Q: The target is a thioredoxin-dependent peroxiredoxin, with this sequence: MTLVEGQKAPDFSLVNDKGEQVQLADFRGKYVILYFYPKDMTPGCTTEACDFRDKHDDFSQLNAVVLGVSPDDAQKHTKFIDKHGLPFSLLVDEDHAVAEAYGVWVLKKMYGREYMGIERSTFLIDTEGKLVKVWRKVRVKNHIEEVYAFLAKQEEQ

The starting binder is a nanobody, numbered sequentially along its chain: QVQLVESGGGLVQAGGSLRLSCAASRRISSNYDIAWFRQAPGKEREFVAKITLRRGVPTYGDSVKGRFTISRDNAEYLVYLQMDSLKPEDTAVYYCAAGDFQKPLNRPQFYEYWGQGTQVTVSS

Co-folded model of the target and the binder:
Amino acid sequence: MTLVEGQKAPDFSLVNDKGEQVQLADFRGKYVILYFYPKDMTPGCTTEACDFRDKHDDFSQLNAVVLGVSPDDAQKHTKFIDKHGLPFSLLVDEDHAVAEAYGVWVLKKMYGREYMGIERSTFLIDTEGKLVKVWRKVRVKNHIEEVYAFLAKQEEQ
Amino acid sequence: QVQLVESGGGLVQAGGSLRLSCAASRRISSNYDIAWFRQAPGKEREFVAKITLRRGVPTYGDSVKGRFTISRDNAEYLVYLQMDSLKPEDTAVYYCAAGDFQKPLNRPQFYEYWGQGTQVTVSS
Repeated sequence: MTLVEGQKAPDFSLVNDKGEQVQLADFRGKYVILYFYPKDMTPGCTTEACDFRDKHDDFSQLNAVVLGVSPDDAQKHTKFIDKHGLPFSLLVDEDHAVAEAYGVWVLKKMYGREYMGIERSTFLIDTEGKLVKVWRKVRVKNHIEEVYAFLAKQEEQ
Repeated sequence: QVQLVESGGGLVQAGGSLRLSCAASRRISSNYDIAWFRQAPGKEREFVAKITLRRGVPTYGDSVKGRFTISRDNAEYLVYLQMDSLKPEDTAVYYCAAGDFQKPLNRPQFYEYWGQGTQVTVSS
């Protein structure tokens, strides 16, 4: 299933790093930058999270919140947040059901082996819950700058 | 210590208007949103409206959309709820609340500061 811009973002209800239940609809009135990543504490995922952290205040000034999603449990998320000073919530998708709804639980191939995993991705969701930009197969370098630039252009209009 | 104080509640006939005010005891960080919730007897608190302090972006609950307007003044210490076309179903205690922008603020448990509430009664 491939989500495209203009569609309603799939709803979810997930537990965050603090054990609180969070729904996408709870953020109406704000942009949501919902990003999916494979695993806490790995080098690429750490760089991505820290890049979002470093732009956190800039996103807040554009009326946007950042939410990260991975299969890691709340305890792993808490350790990841504490270690790197992450100022945003990480959501627990242990059974990958939300990743499946967003079409980012995909077949991967590494060294000839196939396995299911998270496709690094970012979904920009507007104040009414509609997808306005989808980034798939994300390469971390310059990604957060690209997300910021896109959102800043949206706010100018 | 931020204290929120509501004012402007009262008794009004259906079809009438009221304007509620929420005053903060000191300047609140622009990282906060200000919201109105209401609670009728025997019901849970219901989200009414919120406004971001940084950008002034309003959000409304479905039951009040088109009839209520949330706004802030130039001082950024005052938030208003203009309630027009009032119905008996709008009768409730109205609460002002402030919560961190990053939290899921359509739900009351995520608000850090609350006022004591002001009664609005709409007679038929």

A: Every structure and binding outcome here is a computed prediction, and none comes from a laboratory measurement.

Q: The first design makes F101L in the binder's CDR3. The starting nanobody has no reliable placement on the target, so F101 has no known partners. What does this do to predicted binding?

A: It becomes weaker. The placement stays uncertain with the smaller leucine, so no contact explains the drop. The starting sequence remains the baseline.

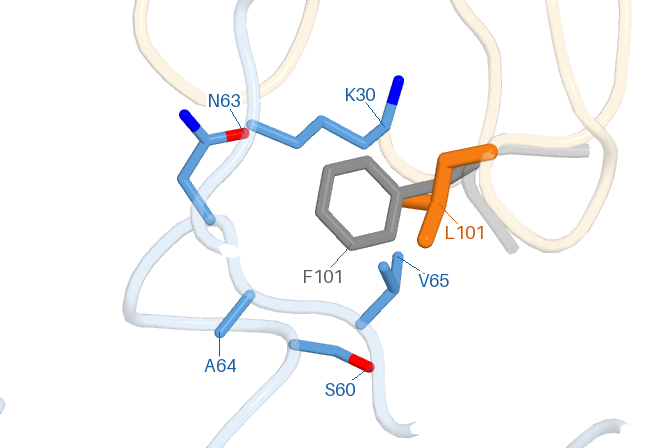
F101L near target K30, S60, N63, A64 and V65, with the old side chain gray, the new one orange and target residues blue. In every panel, a dashed line is a polar contact in that particular model; the description keeps to bonds found in a majority of the models.

Q: F110Y adds a hydroxyl to another CDR3 ring whose contacts are unknown. Would you expect affinity to go up or down?

A: Down, in the prediction. The nanobody still has no settled position, which leaves the cause open, and F110 stays.

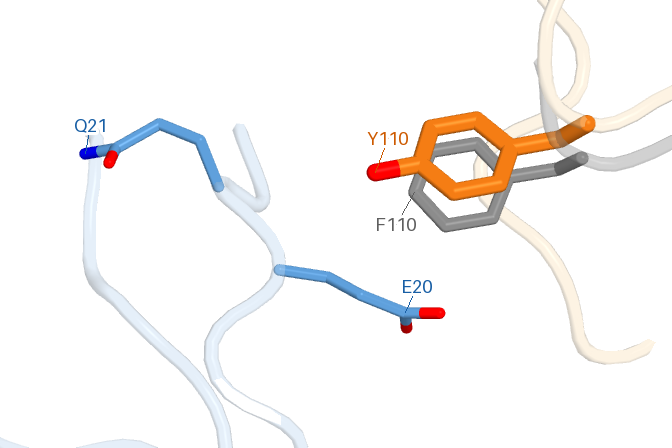
F110Y, shown with target E20 and Q21.

Q: P104T replaces a CDR3 proline, again with no dependable contacts. Is predicted binding lower or higher?

A: Lower. Giving up proline may loosen the loop, but that is a guess while the complex remains ill defined. The baseline is unchanged.

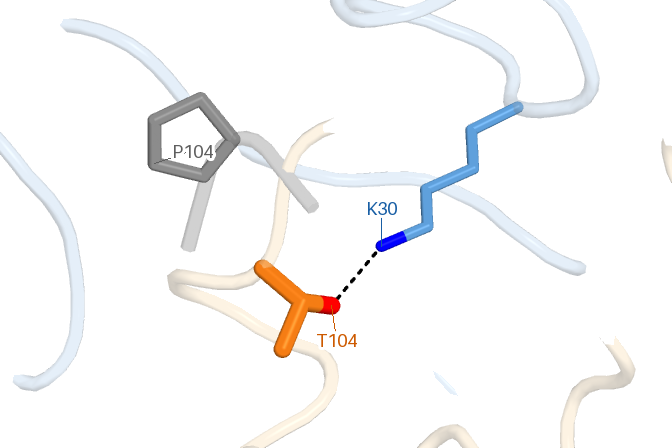
P104T near target K30, with the old binder laid onto the new pose.

Q: V57D puts a negative charge in CDR2, where the valine has no established partner. What is the consequence for modelled binding?

A: It becomes stronger, and the nanobody now takes a definite position. Binder D57 only grazes N63 in a target loop, too little to explain the gain. Aspartate may simply suit a polar, partly exposed spot better than valine does. V57D enters the baseline.

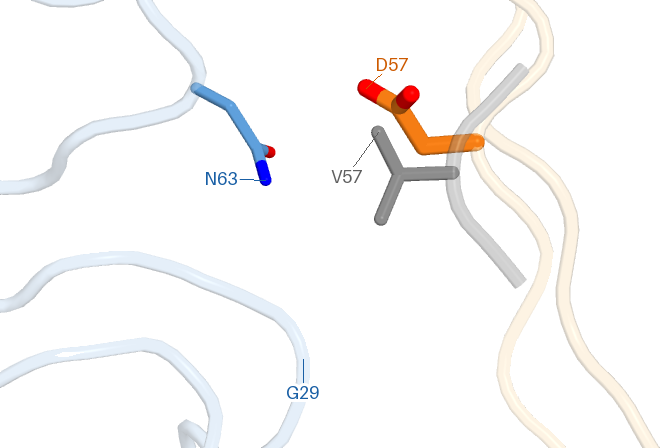
V57D beside target G29 and N63.

Q: In this baseline, binder F101 lies against target K30, S60, N63, A64 and V65. Does F101S push predicted affinity up or down?

A: Neither, it seems. Serine makes only faint contact with K30 and V65, yet the design fares about as well. The ring apparently contributes less than its broad footprint suggests. The baseline keeps F101.

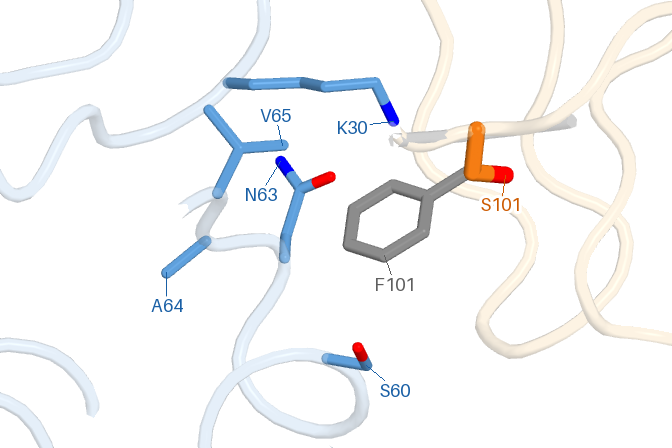
F101S among target K30, S60, N63, A64 and V65.

Q: Binder F110 rests against E20 on a target strand. Is computed binding lower or higher after F110L?

A: Far lower, and the nanobody loses its defined position. The flat ring may cover the glutamate side chain, or brace CDR3, in a way leucine cannot. Tyrosine also fared worse in the starting sequence, so the preference seems to be for phenylalanine itself, which stays.

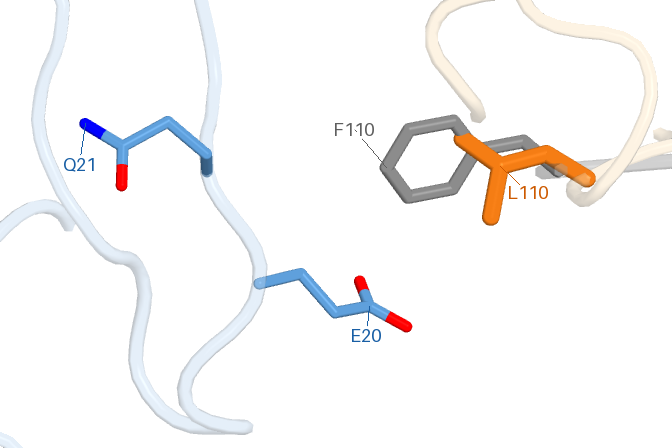
F110L, shown with target E20 and Q21.

Q: Binder N106, in CDR3, touches target D26 and shares a backbone-to-backbone hydrogen bond with it. It also hydrogen-bonds to the backbone of target R28. What does N106L do to predicted binding?

A: It becomes much stronger. Leucine keeps the backbone bond and the contact with D26, and trades the hydrogen bond to R28 for packing against that residue. Arginine has a long hydrocarbon stem below its charged tip, and covering it probably pays more than a polar bond that must compete with water. N106L joins V57D in the baseline.

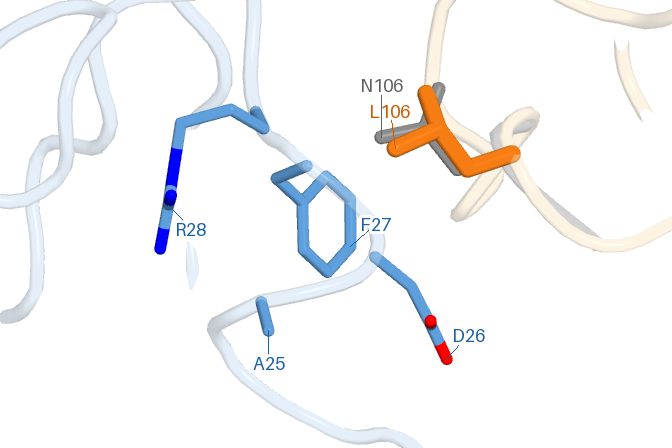
N106L beside target A25, D26, F27 and R28.

Q: Next door, binder R107 leans on target D26 and forms a salt bridge with it. Which way do you expect R107N to move affinity?

A: Up, by the prediction. Asparagine gives up the salt bridge but still sits against D26. A surface salt bridge can be worth little once a flexible arginine is immobilized and partly stripped of water, so a compact side chain may provide the contact more cheaply. R107N is carried forward too.

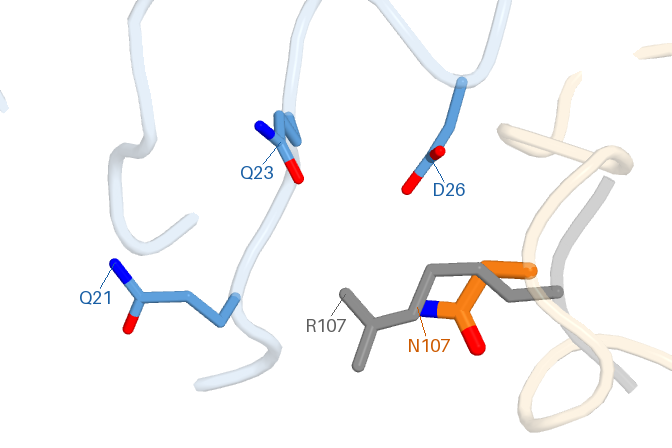
R107N near target Q21, Q23 and D26.

Q: Binder L106 has its backbone bond to target D26 and nestles against D26 and R28. Is modelled binding lower or higher with L106Y?

A: Lower. Tyrosine keeps those local contacts, but in CDR2, binder R55 comes away from target L62 and binder D57 from target N63. The larger ring may shift the whole nanobody enough to loosen that side of the interface. Leucine stays.

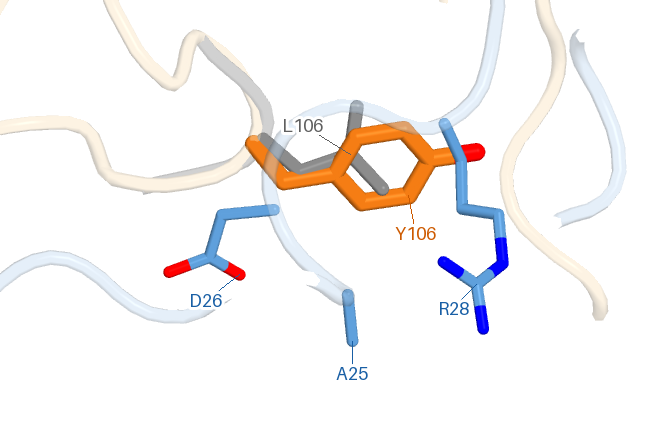
L106Y beside target A25, D26 and R28.

Q: Binder Q102, in CDR3, contacts target H56 and V65 and hydrogen-bonds to S60. What effect does Q102G have on predicted binding?

A: Essentially none. Glycine just brushes target F27, K30 and V65. The glutamine's interactions may barely repay the cost of ordering it and removing its water. With no clear gain, the baseline keeps Q102.

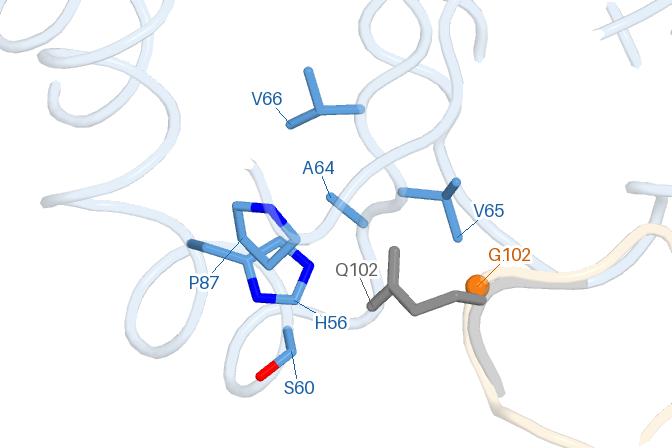
Q102G, shown with target H56, S60, A64, V65, V66 and P87.

Q: F101L comes up again, now in the baseline with three mutations. Binder F101 touches target K30, S60, N63, A64 and V65, and has a backbone hydrogen bond to K30. Does computed affinity go up or down?

A: Neither direction, it seems. Leucine retains only the contact with S60. Meanwhile binder R54 leaves target Q61 and hydrogen-bonds to the backbone of the target's own D57. As with serine, the docked complex seems able to spare the ring, although this same mutation hurt the poorly placed starting design. F101 is retained.

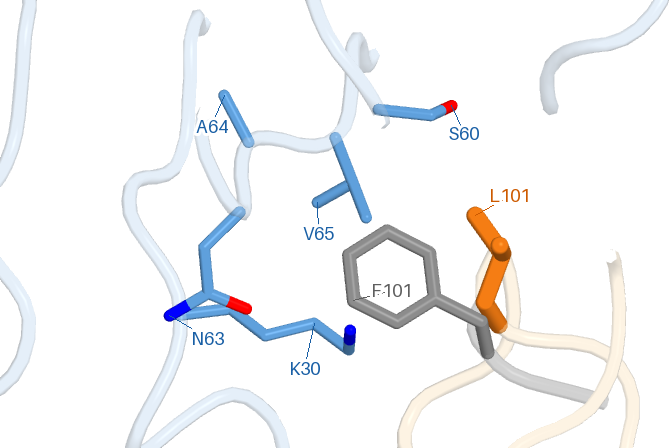
F101L in the later baseline, among target K30, S60, N63, A64 and V65.

Q: Binder T52, in CDR2, only just reaches target N63. Is predicted binding lower or higher after T52Q?

A: Lower. Glutamine gains a hydrogen bond to N63, but binder R54, R55 and D57 lose their contacts with target S60, L62 and N63, respectively. The longer side chain probably props CDR2 away from the surface, costing more than the new bond returns. T52 stays.

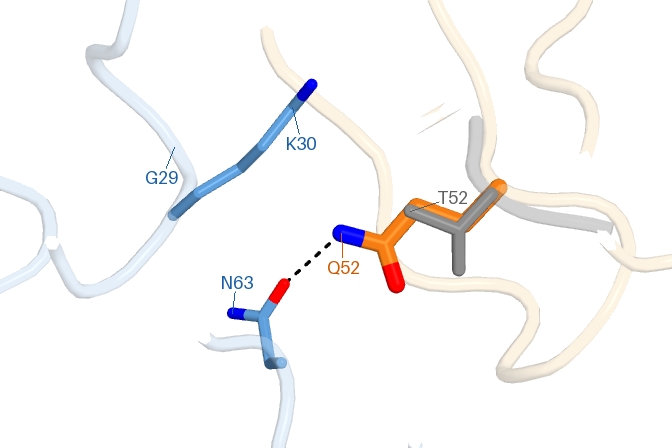
T52Q near target G29, K30 and N63.

Q: L106G removes the binder side chain that lies against target D26 and R28, at a residue whose backbone bonds to D26. What happens to modelled binding?

A: It becomes weaker. The backbone bond survives, but the packing at 106 disappears, and binder N107 also loses touch with D26. A new contact between binder P104 and target V22 does not make up for that. Leucine stays, having outdone asparagine, tyrosine and glycine, which suggests a need for a nonpolar side chain of moderate size.

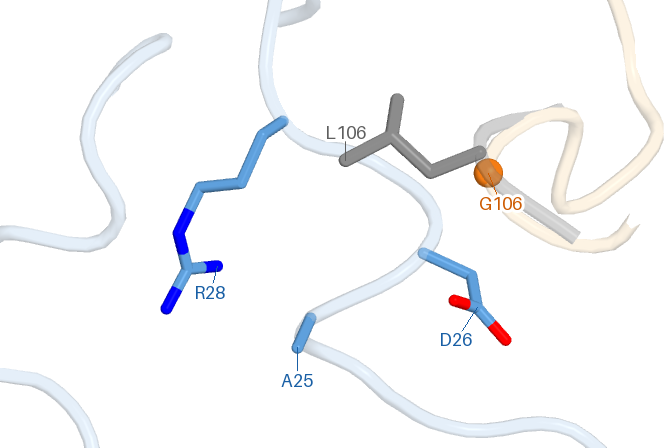
L106G beside target A25, D26 and R28.

Q: Binder N107 sits against target D26. Would you expect N107G to raise or lower affinity?

A: The prediction lowers it sharply, and the complex is no longer reliably defined. Glycine removes the side chain and frees the backbone, which may unsettle the neighbouring stretch that bonds to D26. Shortening arginine to asparagine helped, but some side chain appears necessary. N107 remains.

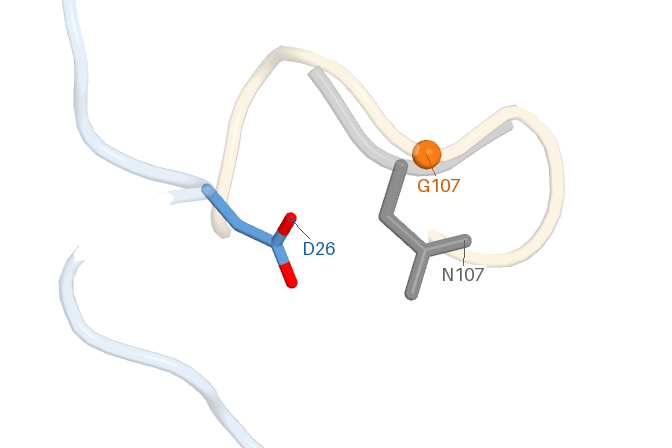
N107G beside target D26.

Q: Binder L105, also in CDR3, shares a backbone-to-backbone hydrogen bond with target D26. Is predicted binding lower or higher with L105I?

A: Far lower. Isoleucine keeps that bond and adds a contact with target K30, but binder L106 parts from R28 and binder N107 from D26. Isoleucine branches right next to the backbone, which may distort the loop and pull those neighbours out of place. The baseline keeps L105.

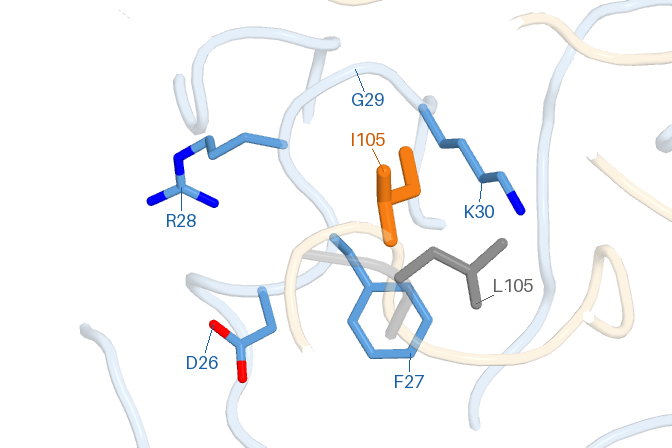
L105I among target D26, F27, R28, G29 and K30.

Q: Which design is best overall?

A: The one carrying V57D, N106L and R107N. It has a confidently modelled interface and is predicted to bind far better than the start. Its sequence is: QVQLVESGGGLVQAGGSLRLSCAASRRISSNYDIAWFRQAPGKEREFVAKITLRRGDPTYGDSVKGRFTISRDNAEYLVYLQMDSLKPEDTAVYYCAAGDFQKPLLNPQFYEYWGQGTQVTVSS

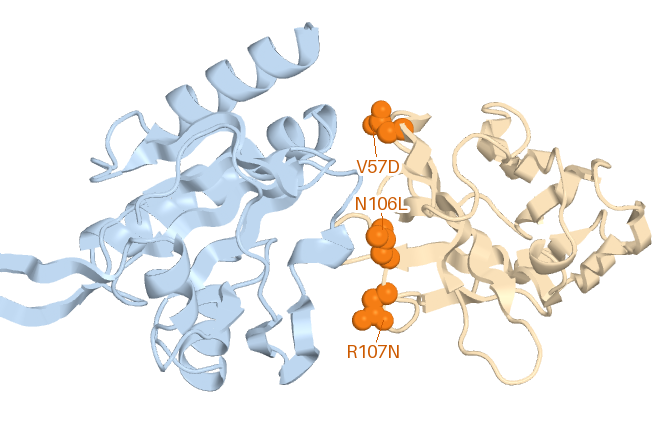
The whole final complex, with the target pale blue, the binder pale orange and the side chains that differ from the start as orange spheres.

Q: What does this target want from a binder?

A: The predictions favor a CDR3 that fits closely around target D26 and R28. The backbones of binder L105 and L106 both hydrogen-bond to D26, while P104 lies against D26 and F27. Leucine is preferred to isoleucine at 105, a medium-sized nonpolar side chain such as leucine suits 106, and a compact polar one such as asparagine suits 107. Phenylalanine is favored at 110, against target E20.

CDR2 supplies a second patch, with binder R54, R55 and D57 along target S60 to N63. Here the predictions prefer aspartate to valine at 57 and the short threonine to glutamine at 52. The final model also has salt bridges from binder D33, R55 and K103 to target K30, E155 and E20, respectively, though no mutation tests their worth. Binder positions 101 and 102 touch plenty of the target, yet tolerate smaller residues once the complex is settled.

The predictions argue against glycine at 106 or 107, extra bulk at 52 or 106, branching next to the backbone at 105, and losing the ring at 110. They also warn against judging a mutation by one new contact, since a local gain can come with the loss of its neighbours' hold on the target.